Interviewer: The target is a UspA domain-containing protein from Desulfovibrionaceae.

Target sequence: MEIKRILLPVDGSKSSLTAAGEAASLANIFTADVLLVHCNEVFPNLKQHLDYAREVAKLSNEILGPARDILQDHNIRYVERVVDGSPAEEIAELARREKCDLIVMSSRGRTVLEGLLLGSVTQRVLKLAPCRVLVIPAGS

Starting nanobody, numbered sequentially: QVQLQESGGGLVQAGGSLRLSCAVSGITITRSVMYWYRQAPGKQRELVAIIIGVDITFYADSAKGRFTISRDNTKNTVYLQMDNLKPEDTAVYYCNAEKGGRDYWGQGTQVTVSS

Computed backbone of the complex, before any changes:
């Protein structure tokens, strides 16, 4: 199995940062590049703000920053993307367009629903993904 | 102790180009949202460009296709390449960094585009 490009979606949750650590370890093992992505799906009250791009940039930097630090600490080659839309669809499409070999993501995201093994985004990515998906269990 | 120092402004004829630089000390720009703003006389300060990371950029409509924001993380420096300048681009250009809810501003550099 050759892994040359890993897609790493992050959403600001601790579980997505755990997935970032695993992605960094795998990228080191395979000498792979990482595509670090955040999908911006939340537009609360942005229609009332004239500076939409500024607010998106602030939020995106807060979400990407900790994962960026993990990748930098492991000396991983990476690029960053922010996409707008439904997370699972955008993640799958980005993986296809960028020819990613592996998606690494947590089993759950920001929303923790009692009794569920996989979050809704992760479930849908497993259905849509054009490549292998490594799901990292949420939790300590 | 955070300091932002703009340079590269000046007088240029319409259609010309300038490259602005913002040297940053006291914070690491890779962990900051970096901005260029401008303010023409008698007008409100307006956002020109934003950069996060290496290649995530946003531009005001007035700047799209003509201006390019970039950064050199090894020099902790942000750039604004301005091409095809127009007299309406005449303004003081400010570098701004946002980190952890705090904003840091430079003193600005004057760009004057003559017709």
């Amino acid at each position: 199995m050759e892994i040359k490009r890993i897609l790493l979606p992050v959403d600001g949750s601790k579980s997505s940062l755990t997935a970032a650590g695993e992605a960094a370890s795998l990228a080191n093992i395979f000498t792979a590049d990482v595509l670090l992505v955040h999908c911006n799906e939340v537009f609360p009250n942005l229609k009332q703000h004239l500076d939409y791009a500024r607010e998106v940039a602030k939020l995106s930097n807060e979400i990407l920053g900790p994962a960026r630090d993990i990748l930098q600490d492991h000396n991983i080659r990476y690029v960053e993307r922010v996409v707008d839309g439904s997370p699972a669809e955008e993640i799958a499409e980005l993986a296809r367009r960028e020819k990613c070999d592996l998606i690494v993501m947590s089993s759950r995201g920001r929303t923790v629903l009692e009794g569920l093994l996989l979050g809704s985004v992760t479930q849908r990515v497993l259905k849509l993904a054009p490549c292998r998906v490594l799901v990292i269990p949420a939790g300590s | 102790q955070v300091q932002l120092q703009e340079s590269g402004g000046g007088l240029v004829q319409a259609g010309g180009s300038l490259r602005l630089s913002c040297a940053v000390s006291g914070i690491t720009i890779t962990r900051s949202v970096m901005y260029w703003y401008r303010q023409a006389p008698g007008k409100q300060r307006e956002l020109v460009a934003i950069i996060i990371g290496v290649d995530i950029t946003f531009y005001a409509d007035s700047a799209k296709g003509r201006f390019t924001i970039s950064r050199d993380n090894t020099k902790n420096t942000v750039y604004l390449q301005m091409d095809n300048l127009k007299p309406e681009d005449t303004a003081v250009y400010y570098c701004n960094a946002e980190k952890g809810g705090r904003d840091y501003w430079g003193q600005g550099t004057q760009v004057t585009v003559s017709s």

Designer: All structures and outcomes here are computed, with each substitution's effect inferred from a predicted complex rather than measured.

Interviewer: Where does G53T land relative to the starting design?

Designer: On par, by prediction. In CDR2, threonine rests against the target's Glu80, which glycine only grazes. However, the binder's Asp55 loses its salt bridge to target Arg81, so the changes may cancel out. Gly53 stays.

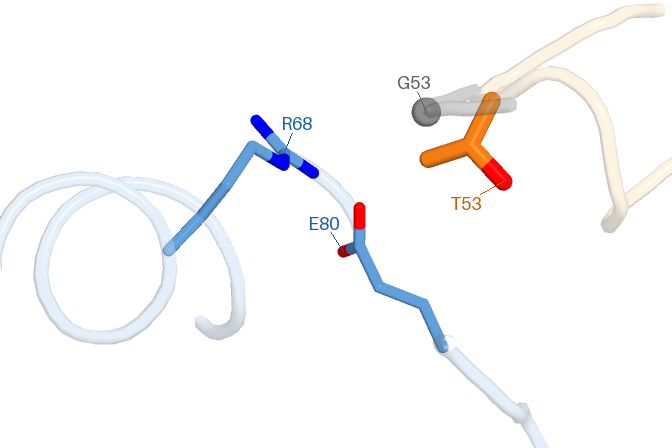
G53T beside target Arg68 and Glu80, with the old side chain gray, the new one orange and target residues blue. Only one of the repeated predictions is pictured each time, with dashes for its possible hydrogen bonds; the text goes by what most predictions agree on, which may be fewer bonds.

Interviewer: Is I50F worth making?

Designer: Not for binding; little change is expected. Ile50, in CDR2, lies against Ala53, Arg54 and Ala57 on a target helix. Phenylalanine keeps the alanines but loses the arginine, which gains a hydrogen bond from the binder's Asn96. Ile50 stays.

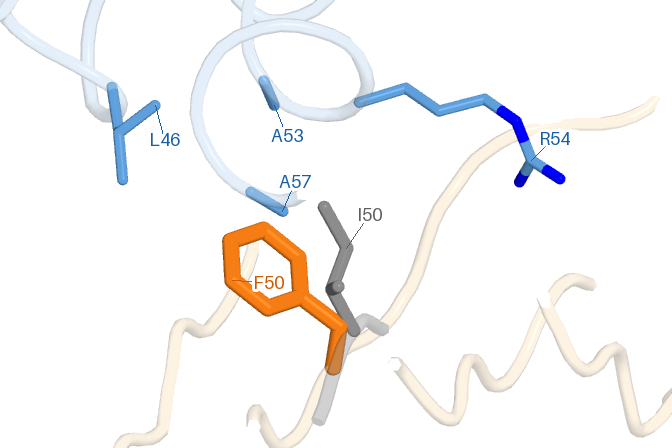
I50F with target Ala53, Arg54 and Ala57.

Interviewer: Does V54R make the binder stick better?

Designer: Yes, predicted binding improves, and this becomes the current lead. Valine in CDR2 skims the target's Glu80, while arginine also brushes Tyr78 and Val79. A positive charge near that glutamate may help, and the binder's Arg31 newly touches target Gly65, but such light contacts don't fully explain the gain.

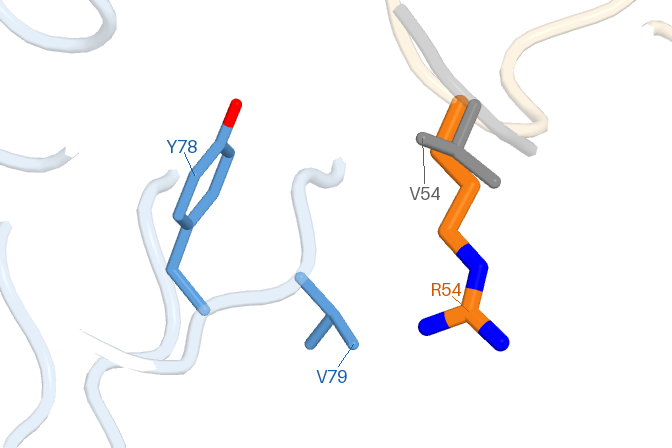
V54R near target Tyr78 and Val79.

Interviewer: Where does E98Q land relative to the current lead?

Designer: Far below it in the prediction. The binder's Glu98, in CDR3, forms a salt bridge with target Lys58. Glutamine is similar in size but neutral, and hardly reaches Lys58 or target Arg54. New contacts elsewhere don't compensate, suggesting that the negative charge matters. Glu98 stays.

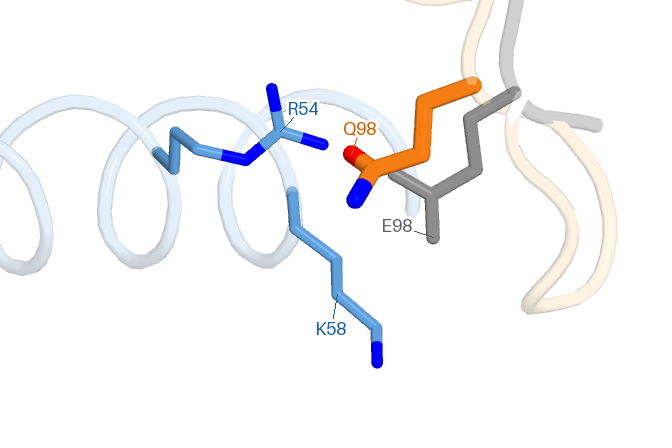
E98Q facing target Arg54 and Lys58.

Interviewer: What about T30S+I52K? Worth it?

Designer: Probably not; predicted binding falls sharply, and the pair is dropped. In the lead, CDR1's Thr30 makes a backbone hydrogen bond to target Arg68, and CDR2's Ile52 nestles against target Ala57, Ser60 and Asn61. The variant has no reliable placement. Burying lysine's charge could be costly, though this trial can't separate the substitutions.

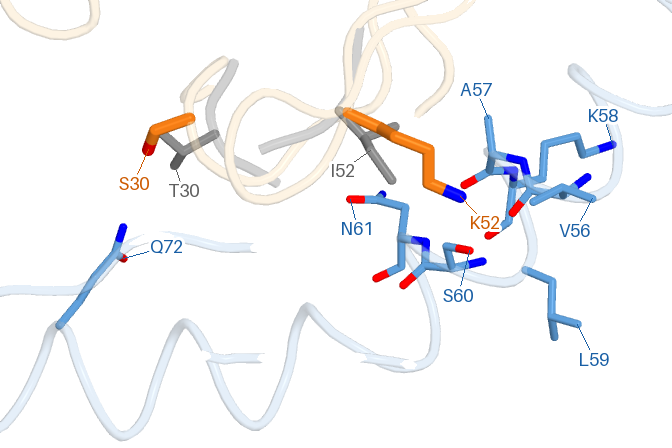
T30S+I52K overlaid on the earlier pose, with target Ala57, Ser60, Asn61 and Gln72.

Interviewer: In your view, does D55Q strengthen binding?

Designer: No, predicted binding stays roughly where it was. The CDR2 aspartate's salt bridge to target Arg81 gives way to a hydrogen bond from glutamine to the target's Glu80 backbone. The binder's Asp103 also pairs with target Arg54. The charge at position 55 seems replaceable, but the lead keeps it.

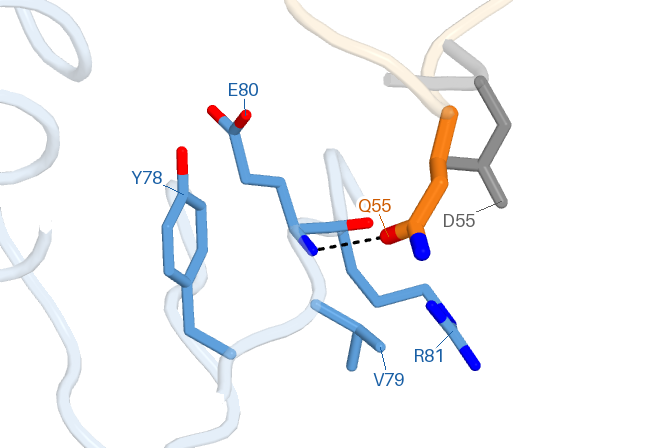
D55Q alongside target Val79, Glu80 and Arg81.

Interviewer: How does G53A+E98Q compare with the current lead?

Designer: It is predicted to land far below, and is set aside. Alanine adds a methyl where glycine skirts target Arg68 and Glu80, and glutamine removes the charge facing target Lys58. No dependable bound structure emerges. E98Q alone already causes a large drop, so this says little about alanine.

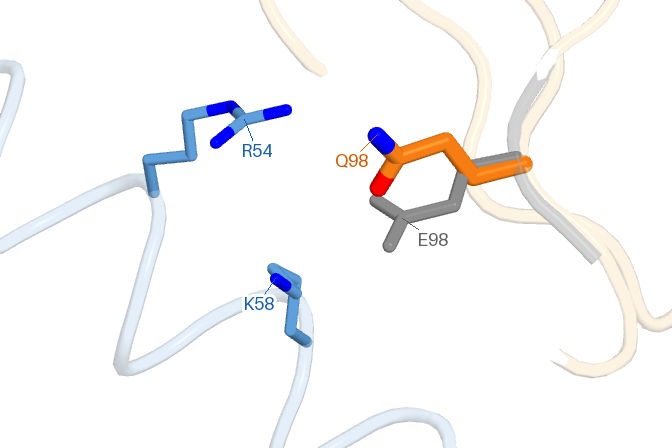
E98Q overlaid on the earlier pose, near target Arg54 and Lys58.

Interviewer: Would I52M be worthwhile?

Designer: Probably not; binding is predicted to fall. Methionine touches the same target Ala57, Ser60 and Asn61, but the binder's Thr30 and Arg31 lose their backbone hydrogen bonds to target Arg68 and Asn61. Compact, branched isoleucine may seat the neighbouring CDR1 better, and it stays.

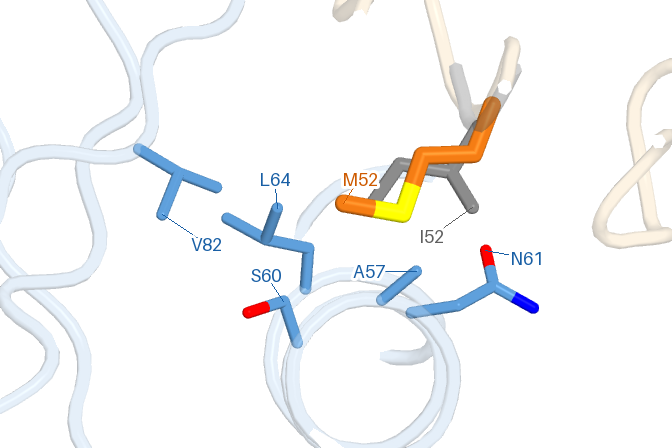
I52M against target Ala57, Ser60 and Asn61.

Interviewer: Does D55G+I56F give a tighter hold?

Designer: No, predicted binding is much worse, so neither is kept. The lead's Asp55 pairs with target Arg81, and Ile56 lies along the target strand at Glu80, Arg81 and Val82. The variant's position is too uncertain to read contacts. Glycine might loosen the loop, or the ring might fit poorly.

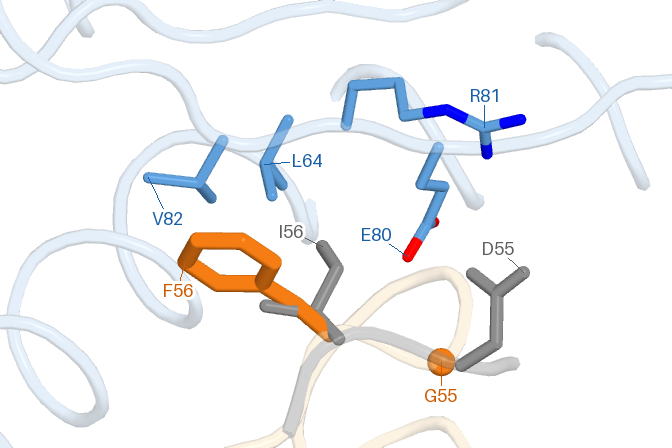
D55G+I56F overlaid on the earlier pose, beside target Glu80, Arg81 and Val82.

Interviewer: Where does Y35T+I50R land?

Designer: Far below the current lead, by prediction, and it is discarded. The binder's Tyr35, in CDR1, and Ile50 both lean on target Arg54. Threonine removes the ring, and arginine brings positive charge toward an already positive residue. Either could hurt, but there is no trustworthy complex to inspect.

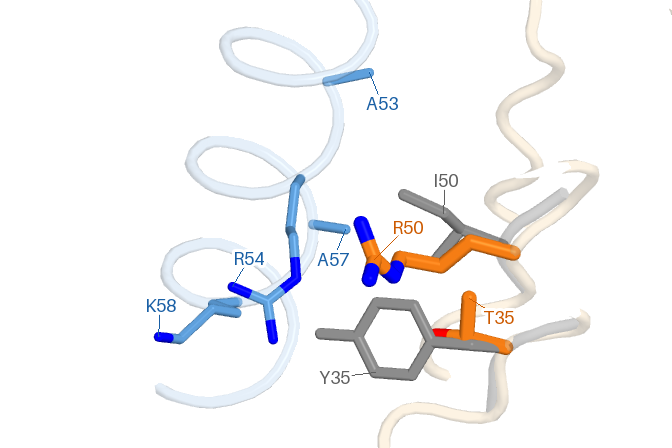
Y35T+I50R overlaid on the earlier pose, with target Ala53, Arg54, Ala57 and Lys58.

Interviewer: Is S32R+V33P worth a try?

Designer: Probably not; a large loss is predicted, so both originals stay. In CDR1, Ser32 grazes target Asn61, while Val33 sits against target Ala57, Lys58 and Asn61. The variant finds no clear binding position. Proline could distort the backbone, or arginine could crowd the helix.

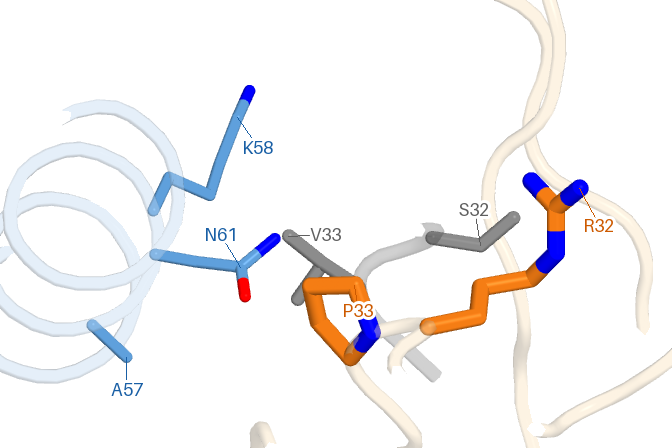
S32R+V33P near target Ala57, Lys58 and Asn61.

Interviewer: Does I50F help on the current lead, which carries V54R?

Designer: No, predicted binding is now far worse, and Ile50 stays. Its fit against target Ala53, Arg54 and Ala57 gives way to an unresolved placement. The same substitution is neutral on the starting design, so its effect apparently depends on the rest of CDR2. The contacts don't explain why.

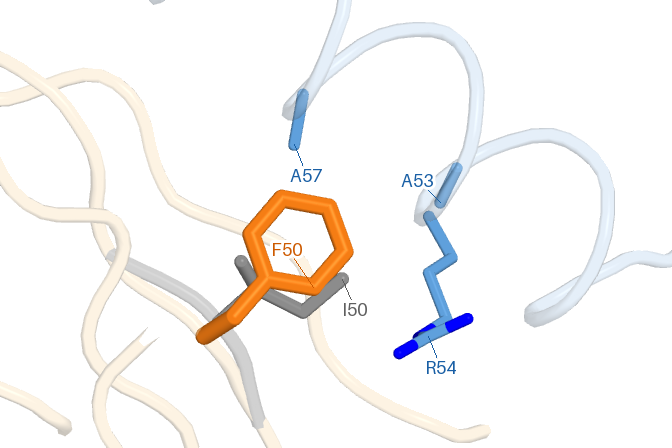
I50F overlaid on the earlier pose, against target Ala53, Arg54 and Ala57.

Interviewer: Where does T30S+R54I fall relative to the current lead?

Designer: Below it in the prediction, so it isn't adopted. Serine preserves the backbone hydrogen bond to target Arg68. Isoleucine makes firmer contact than arginine, touching target Tyr78 and forming a backbone hydrogen bond to Glu80, while the binder's Ile50 slips off target Arg54. Losing the positive charge may matter, as the V54R result suggests, but serine could contribute too.

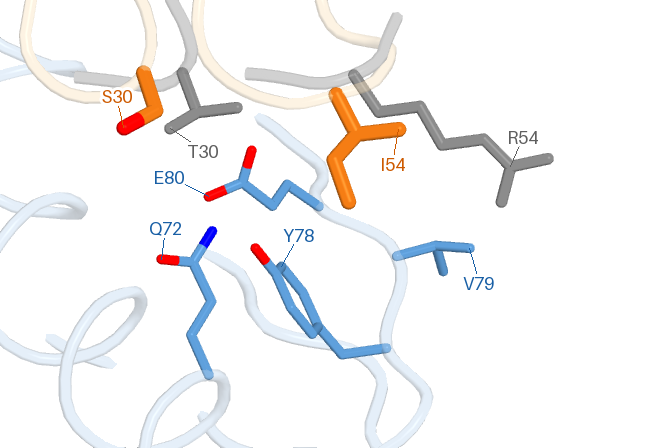
T30S+R54I with target Gln72, Tyr78, Val79 and Glu80.

Interviewer: And T30G+I50P, is that worth it?

Designer: Probably not; weaker binding is expected, and the lead is unchanged. Glycine loses the hydrogen bond to target Arg68. Proline keeps target Ala57 but lets go of Ala53 and Arg54. Despite new contacts elsewhere, both substitutions appear to loosen the hold on the target's helical surface.

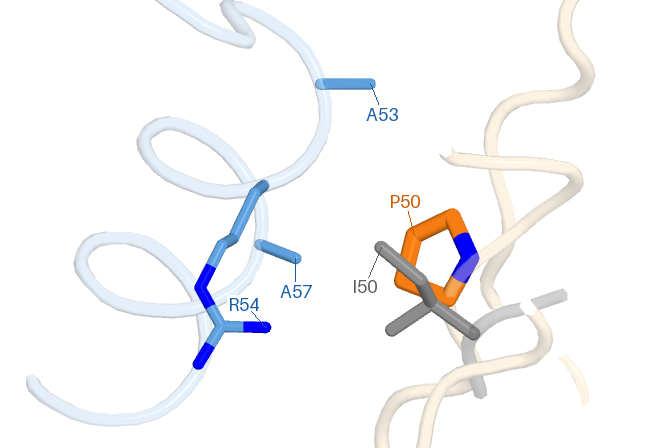
I50P beside target Ala53, Arg54 and Ala57.

Interviewer: Does I56W+F58H make the binder stick better?

Designer: Yes, predicted binding improves, making this the current lead. Ile56 touches only the target strand, from Glu80 to Val82. Tryptophan spans from Ala53, Val56 and Ala57 on the target helix to Val82 and Asp84 on the strand, hydrogen-bonding to Asp84. Nearby in CDR2, histidine keeps Ala53 but gives up phenylalanine's contacts with Val56 and Ala57. The smaller ring may make room for the larger, although neither is tested alone.

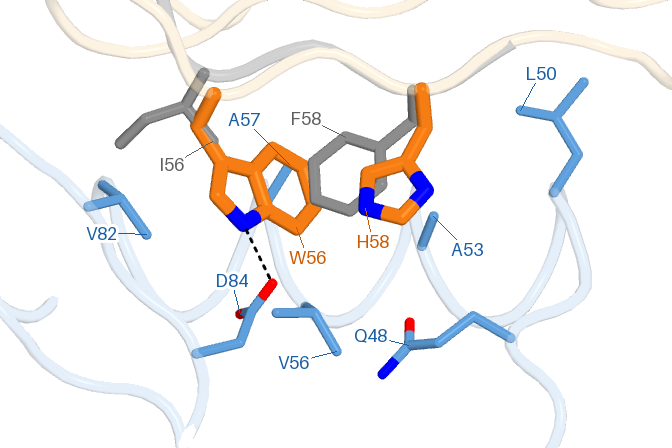
I56W+F58H with the old binder overlaid on the new pose, showing target Ala53, Val56, Ala57, Val82 and Asp84.

Interviewer: Where does S32D+Y59V land against that lead?

Designer: Far below it, by prediction, and neither is carried forward. Unlike serine, aspartate forms a salt bridge with target Arg68, but the binder's Arg31 loses its backbone hydrogen bond to target Asn61 and its salt bridge to Asp69. Valine, like tyrosine, only skims target Leu50. The new charge pair may displace CDR1, or losing the ring may unsettle CDR2.

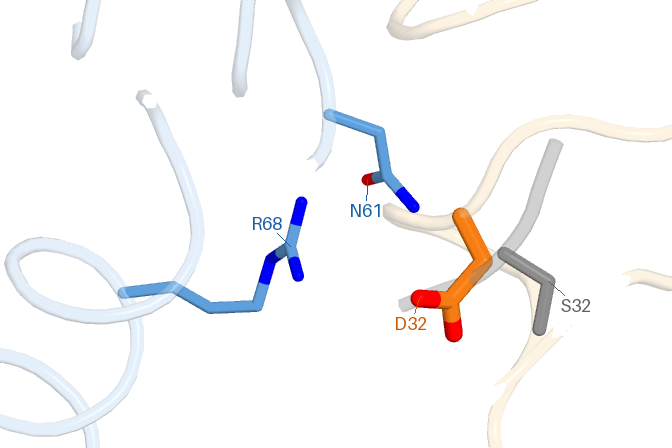
S32D near target Asn61 and Arg68.

Interviewer: Is R31A+Y59F worth making?

Designer: Probably, yes. A gain is predicted, and this becomes the current lead. Alanine gives up arginine's salt bridge to target Asp69 and hydrogen bond to Gln72, but keeps the backbone hydrogen bond to Asn61 and contact with Arg68. Phenylalanine still just brushes target Leu50. The contacts don't explain the gain. Removing a positive charge beside Arg68 might help, but neither substitution is isolated.

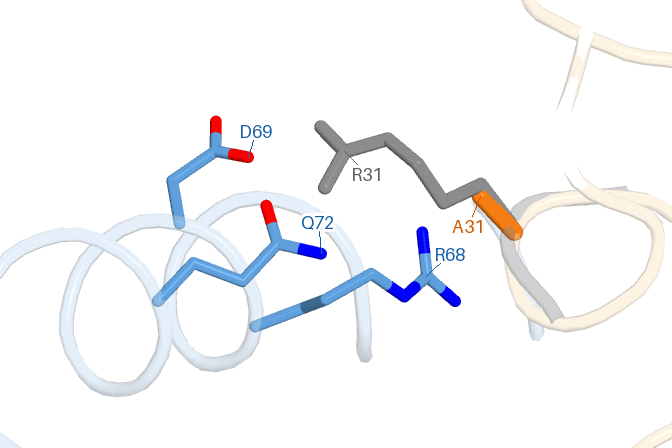
R31A with target Arg68, Asp69 and Gln72.

Interviewer: Which design is best overall?

Designer: The one carrying R31A+V54R+I56W+F58H+Y59F. It is predicted to bind far better than the start, with a confidently modelled interface.

Final sequence: QVQLQESGGGLVQAGGSLRLSCAVSGITITASVMYWYRQAPGKQRELVAIIIGRDWTHFADSAKGRFTISRDNTKNTVYLQMDNLKPEDTAVYYCNAEKGGRDYWGQGTQVTVSS

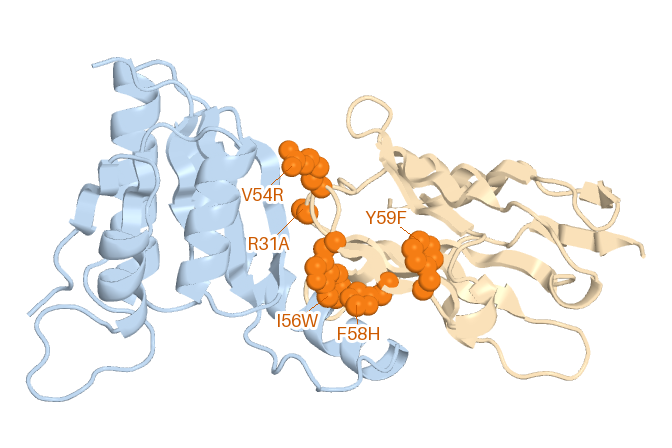
The final complex, with the target pale blue, the binder pale orange and side chains that differ from the start as orange spheres.

Interviewer: What does this target want from a binder?

Designer: The predictions favor compact, branched hydrophobic side chains at binder positions 33, 50 and 52, covering the target helix from Ala53 to Asn61. Tryptophan at 56, accompanied by histidine at 58, links that helix to the neighbouring strand. At 31, alanine suffices to keep the backbone bond to target Asn61.

They also favor complementary charges. The binder's Glu98 meets target Lys58 and Arg54, and its Asp103, Tyr35 and Tyr37 further surround that arginine. Along the strand, position 55 takes aspartate or glutamine. Position 54 does best with arginine, which in the final model bonds backbone to backbone with target Glu80 and forms a salt bridge with the target's own Glu98, despite lying near target Arg81.

The clearest things to avoid are neutralizing the binder's Glu98, methionine at 52, and phenylalanine at 50 alongside V54R. Positive charges or prolines at the helix-facing positions, and charged residues at 32, also fare poorly in the predictions, though each appears only in a pair of substitutions.